Nanobody variants against a DUF134 domain-containing protein

The target is a DUF134 domain-containing protein from the TACK group.

Target sequence: MPRWRWRIQGRGRPPKDRLIRMALRGLVFAPLDNAGVPLQSPPIYLRPDEFEALRLVYLEGKTQEEAANMMRVSRGTLWRALDSGRKKVVQALVERRPLIVGS

Starting nanobody, numbered sequentially: QVQLQESGGGLVQAGGSLRLSCAASGSTSNIFLAGWYRQAPGKQRELVAAIASGGGTIYANSVKGRFTISRDNAANTVYLQMNSLKPEDTAVYYCNVNGIDESGIFRGYWGQGTQVTVSS

Here is the predicted structure of the unmutated complex.
């Protein structure tokens, strides 16, 4: 089966601060089958702190030290959130499971 | 168990309108994603419109501008407003809702379908 074709539409993403402010409640990224129906599977729960750590470091480009300060946690705590969070995101993609933010 | 009650289908002349409703009840109260699908005889079931709990919507190209999906969170109900109906919209329409079941599984539930028939 061919992979869905993605198309370059420039950088027409929603502003990152709107995405971040809007929608941790009920946010789900769900894989779909060819008919557009969500797959049934155990979800992966991304905690709010894991989501925020990923956002600050990988999207905003903050150092781990800066992100820890912004989140008011130790660097060790920040690193554990990054490590756990990125593994969960990759797991959701590899295993084709829903990623649910905020539980 | 989630129970879906679909309503609003029927016979309508081309150019007319119908509003489909899908009320969800039972053991899931967190509907993360809901949608309407349709299947005409001899064709594959296709997505018509979907709405996420955060309000984002998607539509099949064949219905953009004519159909509107919405939800009433207080009533746990999803609606499909169908305007400017065409004979090719004739199909059985199915509601699908997705949430976390009692076993912790992200699971979809389907209604039994409601017939929409658009006469020329």
């Amino acid at each position: 089966m061919p992979r869905w074709r993605w198309r370059i539409q420039g950088r027409g993403r929603p502003p990152k601060d709107r995405l971040i402010r809007m929608a941790l409640r009920g946010l789900v990224f769900a894989p779909l089958d060819n008919a557009g129906v969500p797959l049934q599977s155990p979800p992966i729960y991304l905690r709010p702190d894991e989501f925020e750590a990923l956002r600050l470091v990988y999207l905003e480009g903050k150092t781990q030290e800066e992100a820890a300060n912004m989140m008011r946690v130790s660097r060790g705590t920040l690193w554990r959130a990054l490590d756990s969070g990125r593994k969960k995101v990759v797991q959701a993609l590899v295993e084709r499971r829903p990623l649910i933010v905020g539980s | 168990q989630v129970q879906l009650q679909e309503s609003g289908g029927g016979l309508v002349q081309a150019g007319g309108s119908l509003r489909l409703s899908c009320a969800a009840s039972g053991s899931t109260s967190n509907i993360f994603l809901a949608g309407w699908y349709r299947q005409a005889p001899g064709k594959q079931r296709e997505l018509v419109a979907a709405i996420a709990s955060g309000g984002g919507t998607i539509y099949a190209n064949s219905v953009k501008g004519r159909f509107t999906i919405s939800r009433d969170n207080a009533a746990n109900t999803v609606y499909l407003q169908m305007n400017s109906l065409k004979p090719e919209d004739t199909a059985v329409y199915y509601c699908n809702v997705n949430g976390i079941d009692e076993s912790g599984i992200f699971r979809g539930y389907w209604g039994q379908g409601t017939q929409v028939t658009v006469s020329s």

All structures and binding outcomes here are computed, and none is measured.

1. The binder changes are Asn30 to Asp, Phe32 to Lys and Ile100 to Val. In CDR1, Asn30 has no steady contact and Phe32 rests against target Gly26 and Ile100. The binder's own Ile100, in CDR3, meets target Pro43 and Ile100. Predicted binding is about unchanged, so the starting design remains the incumbent. The binder shifts, with Asp30 still free, Lys32 grazing target Val28, and Val100 brushing target Pro43, Tyr45 and Ile100. The contacts do not explain why lighter packing costs so little.

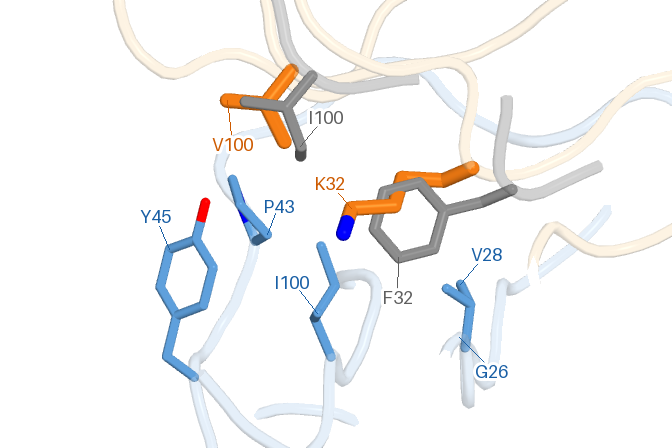
Ile100 to Val and Phe32 to Lys near target Gly26, Val28, Pro43 and Ile100, with old side chains gray, new ones orange and target residues blue. Here and below, any dashes link polar atoms that lie close in one sampled model; the text follows the consensus of the predictions, so the two can differ.

2. Asn98 to Val and Arg107 to Gln alter CDR3, where Asn98 lies against target Pro38 and Arg107 hydrogen-bonds to target Gln40. The pair is predicted to destabilize the complex severely. No reliable binding arrangement emerges, and either change could be responsible.

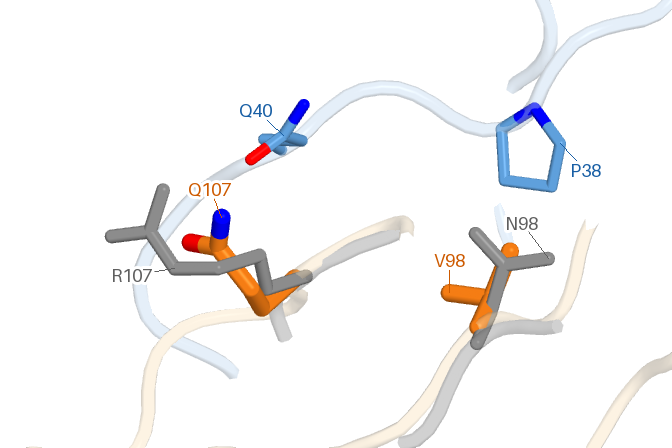
Asn98 to Val and Arg107 to Gln, overlaid on the incumbent's pose beside target Pro38 and Gln40.

3. Phe32 to Lys and Ile100 to Val return, again at the contacts with target Gly26, Pro43 and Ile100. They join Ala52 to Ser at a CDR2 position without steady contact. The predicted effect is roughly neutral, and the incumbent stays. Lys32 and Val100 touch lightly as before, Ser52 skims target Gly26, and binder Leu33 loses target Pro38 as the nanobody moves. The original Phe32 and Ile100 appear dispensable.

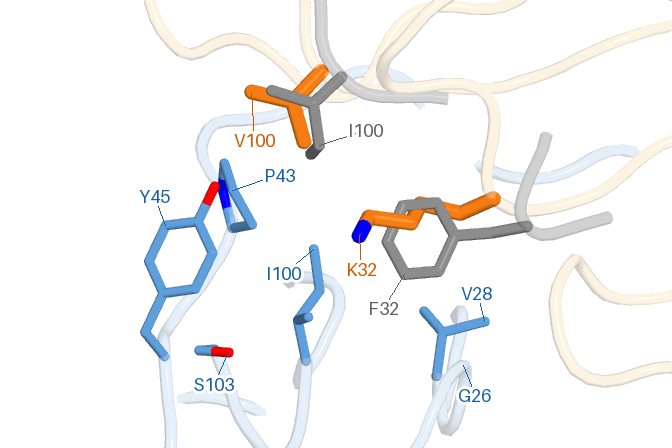
Ile100 to Val and Phe32 to Lys with target Gly26, Val28, Pro43, Tyr45 and Ile100.

4. This variant combines Ser53 to Gln, Ile105 to Ser and Arg107 to Asn. Ser53 hydrogen-bonds to the target's Gly26 backbone, Ile105 covers target Ser41 and Pro42, and Arg107 bonds to target Gln40. It is predicted to weaken binding. Its placement is uncertain, though a small polar serine would plausibly cover the proline ring poorly.

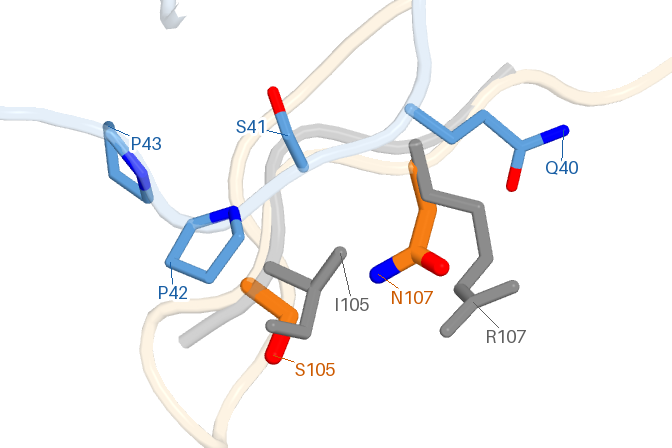
Ile105 to Ser and Arg107 to Asn, superimposed on the incumbent's pose along target Gln40 to Pro43.

5. Asn30 to Asp and Ile100 to Val come with Phe32 to Leu and Gly104 to Asp. Asn30 is free, Phe32 and Ile100 flank the target's Ile100, and Gly104 just reaches target Pro42 and Pro43. The set is predicted to stabilize the complex and becomes the incumbent. In an adjusted pose, Leu32 contacts target Val28 and Ile100, while Asp104 leans on target Tyr45 and hydrogen-bonds to it. Asp30 and Val100 behave as in variant 1, so the gain likely comes from leucine suiting the nonpolar strand residues, a carboxylate suiting the tyrosine hydroxyl, or both.

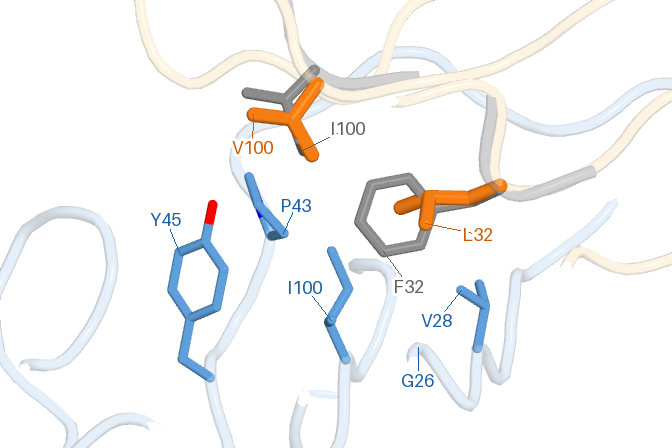
Phe32 to Leu and Ile100 to Val near target Val28, Pro43 and Ile100, with the old binder laid onto the new pose.

6. Next come Ser53 to Gly, Gly54 to Tyr, Ile105 to Leu and Gly108 to His. Ser53 bonds to target Gly26, Gly54 has no steady partner, Ile105 covers target Ser41 and Pro42, and Gly108 grazes target Gln40. The predicted effect is strongly negative. Leu105 keeps its partners, Tyr54 brushes Gly26, and His108 gains contacts with target Val37, Pro38 and Gln40. However, the binder moves, and the hydrogen bonds from its positions 53 and 107 disappear, which may outweigh those additions.

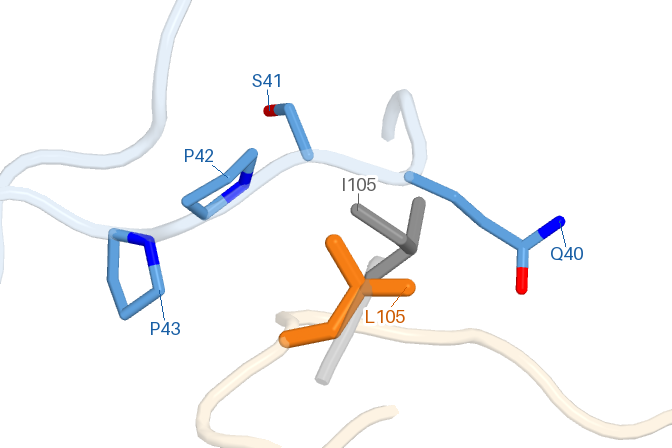
Ile105 to Leu beside target Gln40, Ser41, Pro42 and Pro43.

7. Ile105 to Thr and Gly108 to Leu replace the residue over target Ser41 and Pro42 and the glycine near target Gln40. Together they are predicted to weaken binding sharply. No dependable pose results, perhaps because threonine offers less nonpolar surface or leucine crowds the target loop.

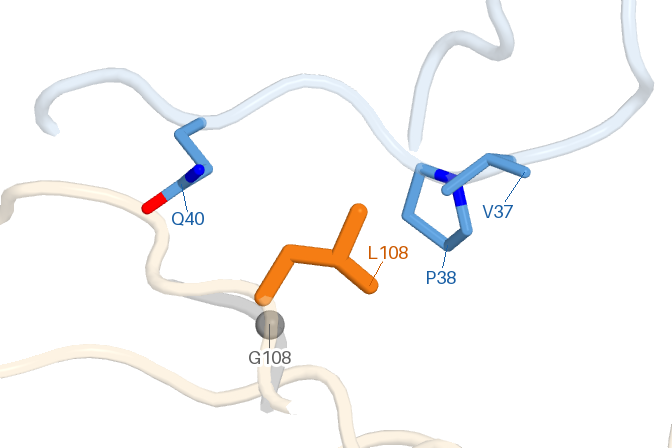
Gly108 to Leu, placed on the incumbent's pose near target Val37, Pro38 and Gln40.

8. The changes are Gly54 to Tyr, Ile105 to Leu and Arg107 to His. Gly54 is free, Ile105 meets target Ser41 and Pro42, and Arg107 bonds to target Gln40. The variant is predicted to destabilize the complex. Yet Tyr54 reaches target Trp4 and Leu27, Leu105 adds Gln40, and His107 preserves the hydrogen bond. These contacts leave the loss unexplained.

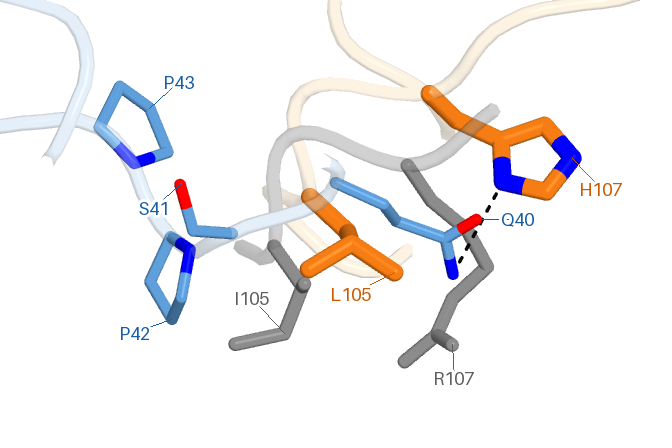
Ile105 to Leu and Arg107 to His along target Gln40 to Pro43.

9. Leu33 to Ile alters the contact with target Pro38, and Arg107 to Thr the hydrogen bond to target Gln40. The pair is predicted to strengthen binding and is carried forward. With the binder repositioned, Ile33 spans target Val28 and Pro38. Thr107 touches Gln40 without bonding, and binder Ile105 now reaches it too. Isoleucine's branching may fit this nonpolar patch better, and the arginine's hydrogen bond appears expendable.

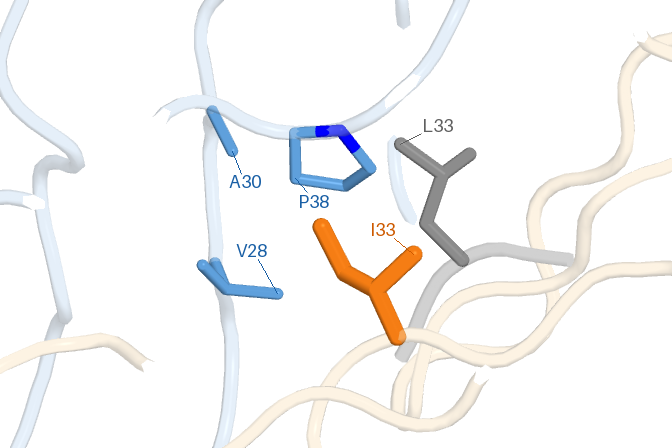
Leu33 to Ile among target Val28, Ala30 and Pro38.

10. Ile33 to Val and Phe106 to Leu shrink two hydrophobic residues. Ile33 spans target Val28 and Pro38, while Phe106 sits against target Ala30 and Pro98 and pairs backbones with target Ser41. The predicted effect is heavily negative. No trustworthy pose is found, suggesting that one or both sites need the larger side chain.

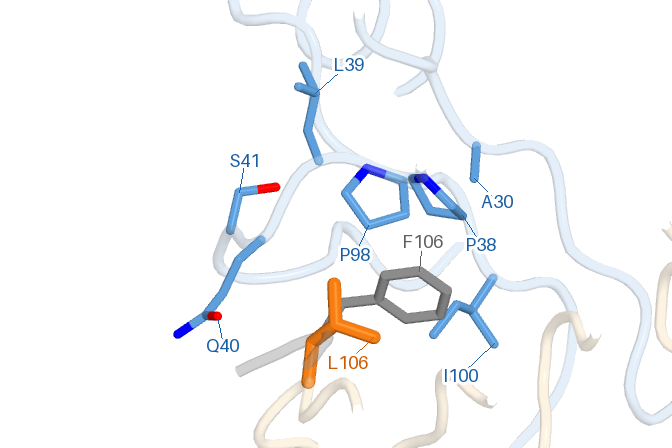
Phe106 to Leu, overlaid on the incumbent's pose near target Ala30, Ser41 and Pro98.

11. This variant carries Gly99 to Leu, Ile105 to Phe and Thr107 to Arg. Gly99 has no steady contact, Ile105 lines target Gln40, Ser41 and Pro42, and Thr107 meets Gln40. It is predicted to stabilize the complex and takes over as incumbent. Phe105 keeps all three partners, Leu99 remains free, and Arg107 only skims Gln40. As the binder resettles, its Phe106 gains target Pro38 and its Gly108 backbone bonds to Gln40. An aromatic ring against proline may help, although no change is isolated.

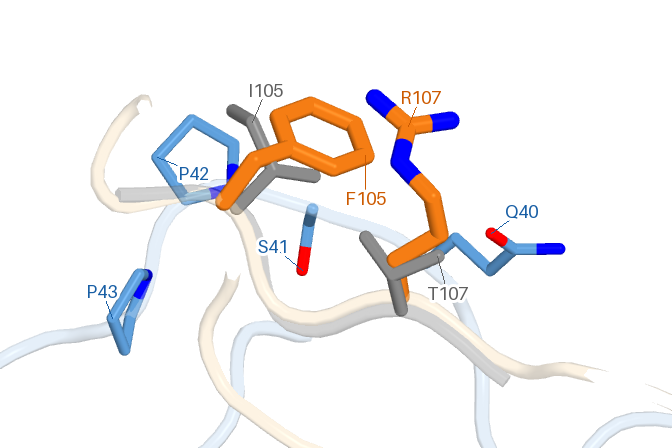
Ile105 to Phe and Thr107 to Arg beside target Gln40, Ser41 and Pro42.

12. Ile33 to Asp, Ser53 to Met and Phe105 to Trp affect the contacts with target Val28 and Pro38, the Gly26 backbone, and Gln40 through Pro42, respectively. They are predicted to weaken binding greatly. The binder has no reliable placement. A charge on the nonpolar patch and the loss of serine's hydroxyl are both plausible causes.

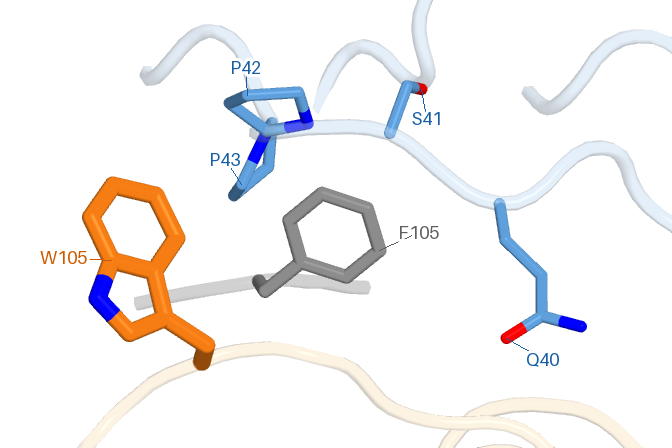
Phe105 to Trp, superimposed on the incumbent's pose along target Gln40 to Pro43.

13. Here the changes are Leu32 to Lys, Ile33 to Leu, Asp104 to Gly and Phe105 to Met. In order, the old residues touch target Ile100, Val28 and Pro38, Tyr45, and Gln40 through Pro42. The predicted effect is strongly negative. In a displaced pose, Lys32 meets target Val28 instead, Leu33 only brushes target Ala30 and Pro38, Gly104 loses Tyr45, and Met105 loses Gln40. Binder Phe106 also leaves Pro38, so the cost is probably shared.

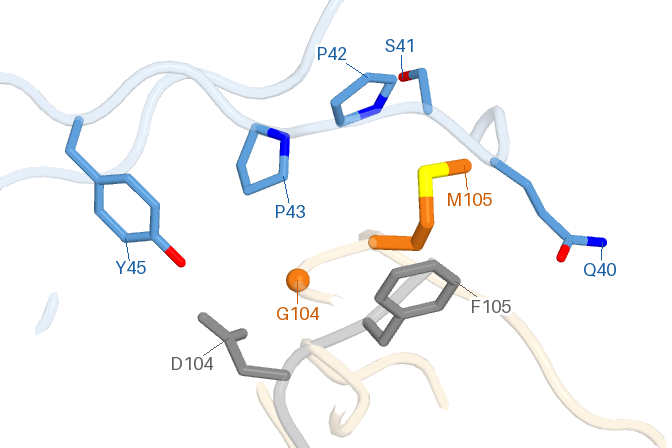
Phe105 to Met and Asp104 to Gly near target Gln40, Pro42 and Tyr45.

14. Ile33 to Ala trims the residue over target Val28 and Pro38, and Gly108 to Trp enlarges the one whose backbone bonds to target Gln40. The pair is predicted to destabilize the complex severely. No credible pose emerges, consistent with a gap at one site or crowding at the other.

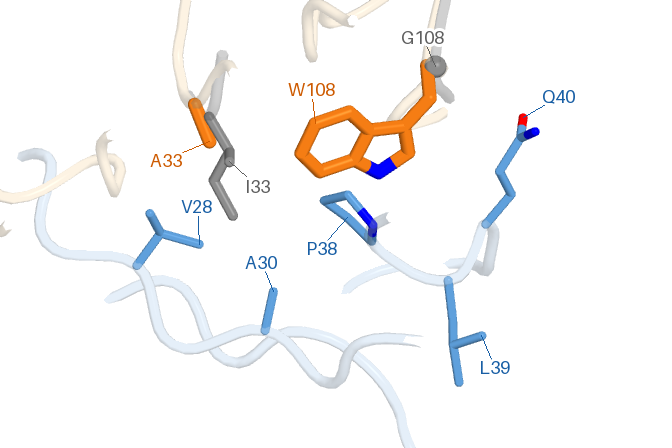
Gly108 to Trp and Ile33 to Ala, placed on the incumbent's pose near target Val28, Pro38 and Gln40.

15. Asp104 to Thr and Gly108 to Arg replace the hydrogen-bond partners of target Tyr45 and Gln40. The variant is predicted to weaken binding sharply. Arg108 keeps the Gln40 bond, touches target Val37, bonds to the target's Pro38 backbone and forms a salt bridge with target Asp33. Thr104 merely grazes target Pro42 and Pro43. Losing Tyr45 may outweigh the additions, or the binder loop may need glycine's flexibility.

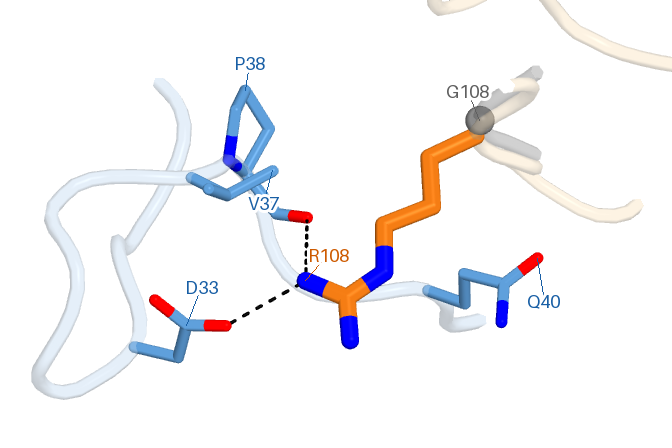
Gly108 to Arg with target Asp33, Val37, Pro38 and Gln40.

16. The changes are Leu32 to Arg, Ile58 to Gly, Phe105 to Tyr and Arg107 to Lys. Leu32 contacts target Ile100, Ile58 brushes the target's Leu32, Phe105 lines target Gln40 through Pro42, and Arg107 skims Gln40. The predicted effect is heavily negative. Arg32 and Lys107 keep their partners, Gly58 has none, and Tyr105 adds a bond to the Gln40 backbone. But the binder moves, and its Phe106 loses target Pro38 and its Gly108 loses the Gln40 bond, possibly reversing the gain of variant 11.

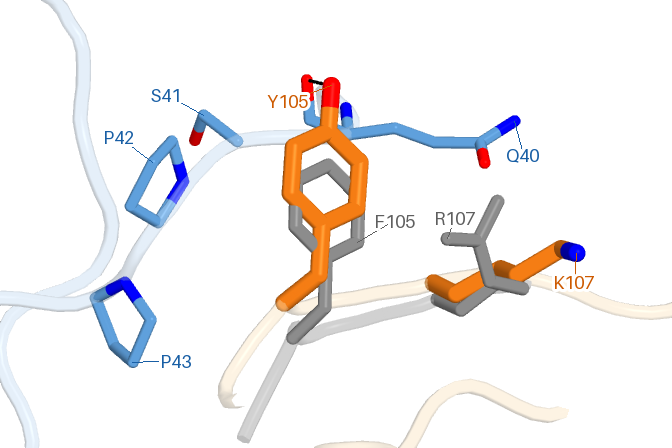
Phe105 to Tyr and Arg107 to Lys along target Gln40 to Pro43, with the old binder laid onto the new pose.

Variant 11 is the best overall, with a confidently modelled interface and much stronger predicted binding than the start. It carries Asp30, Leu32, Ile33, Leu99, Val100, Asp104 and Phe105, with Arg107 restored.

Final sequence: QVQLQESGGGLVQAGGSLRLSCAASGSTSDILIAGWYRQAPGKQRELVAAIASGGGTIYANSVKGRFTISRDNAANTVYLQMNSLKPEDTAVYYCNVNLVDESDFFRGYWGQGTQVTVSS

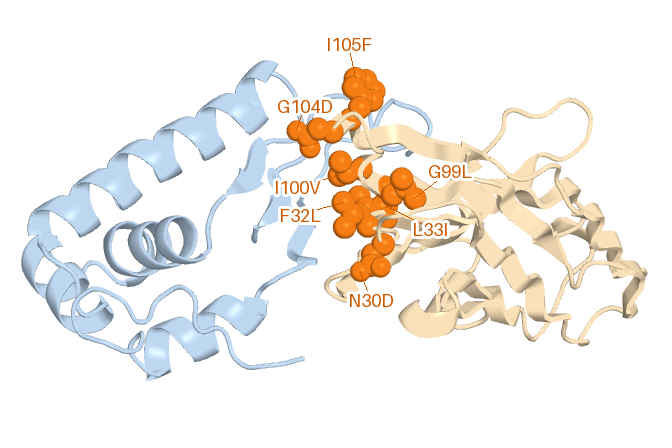
The final complex, with the target pale blue, the binder pale orange and side chains that differ from the start as orange spheres.

The predictions favor nonpolar coverage of this target's strands and proline-rich loop. On the binder, that means Leu32 against target Ile100, Ile33 across Val28 and Pro38, Val100 at Pro43, Phe105 along Gln40 to Pro42, and Phe106 against Ala30, Pro38 and Pro98. Binder Asn98 also meets target Pro38, and framework Tyr37 and Trp110 cover target Val37.

The favored hydrogen bonds link binder Asp104 to target Tyr45, Ser53 and Tyr37 to the target's Gly26 and Gly36 backbones, and the Phe106 and Gly108 backbones to target Ser41 and Gln40. Binder position 107 accepts either arginine or threonine.

The predictions disfavor smaller or charged residues at binder position 33, small polar ones at 105, and replacing Ser53, Asp104 or Gly108, even when new contacts appear. Every variant combines changes, so these preferences remain inferences.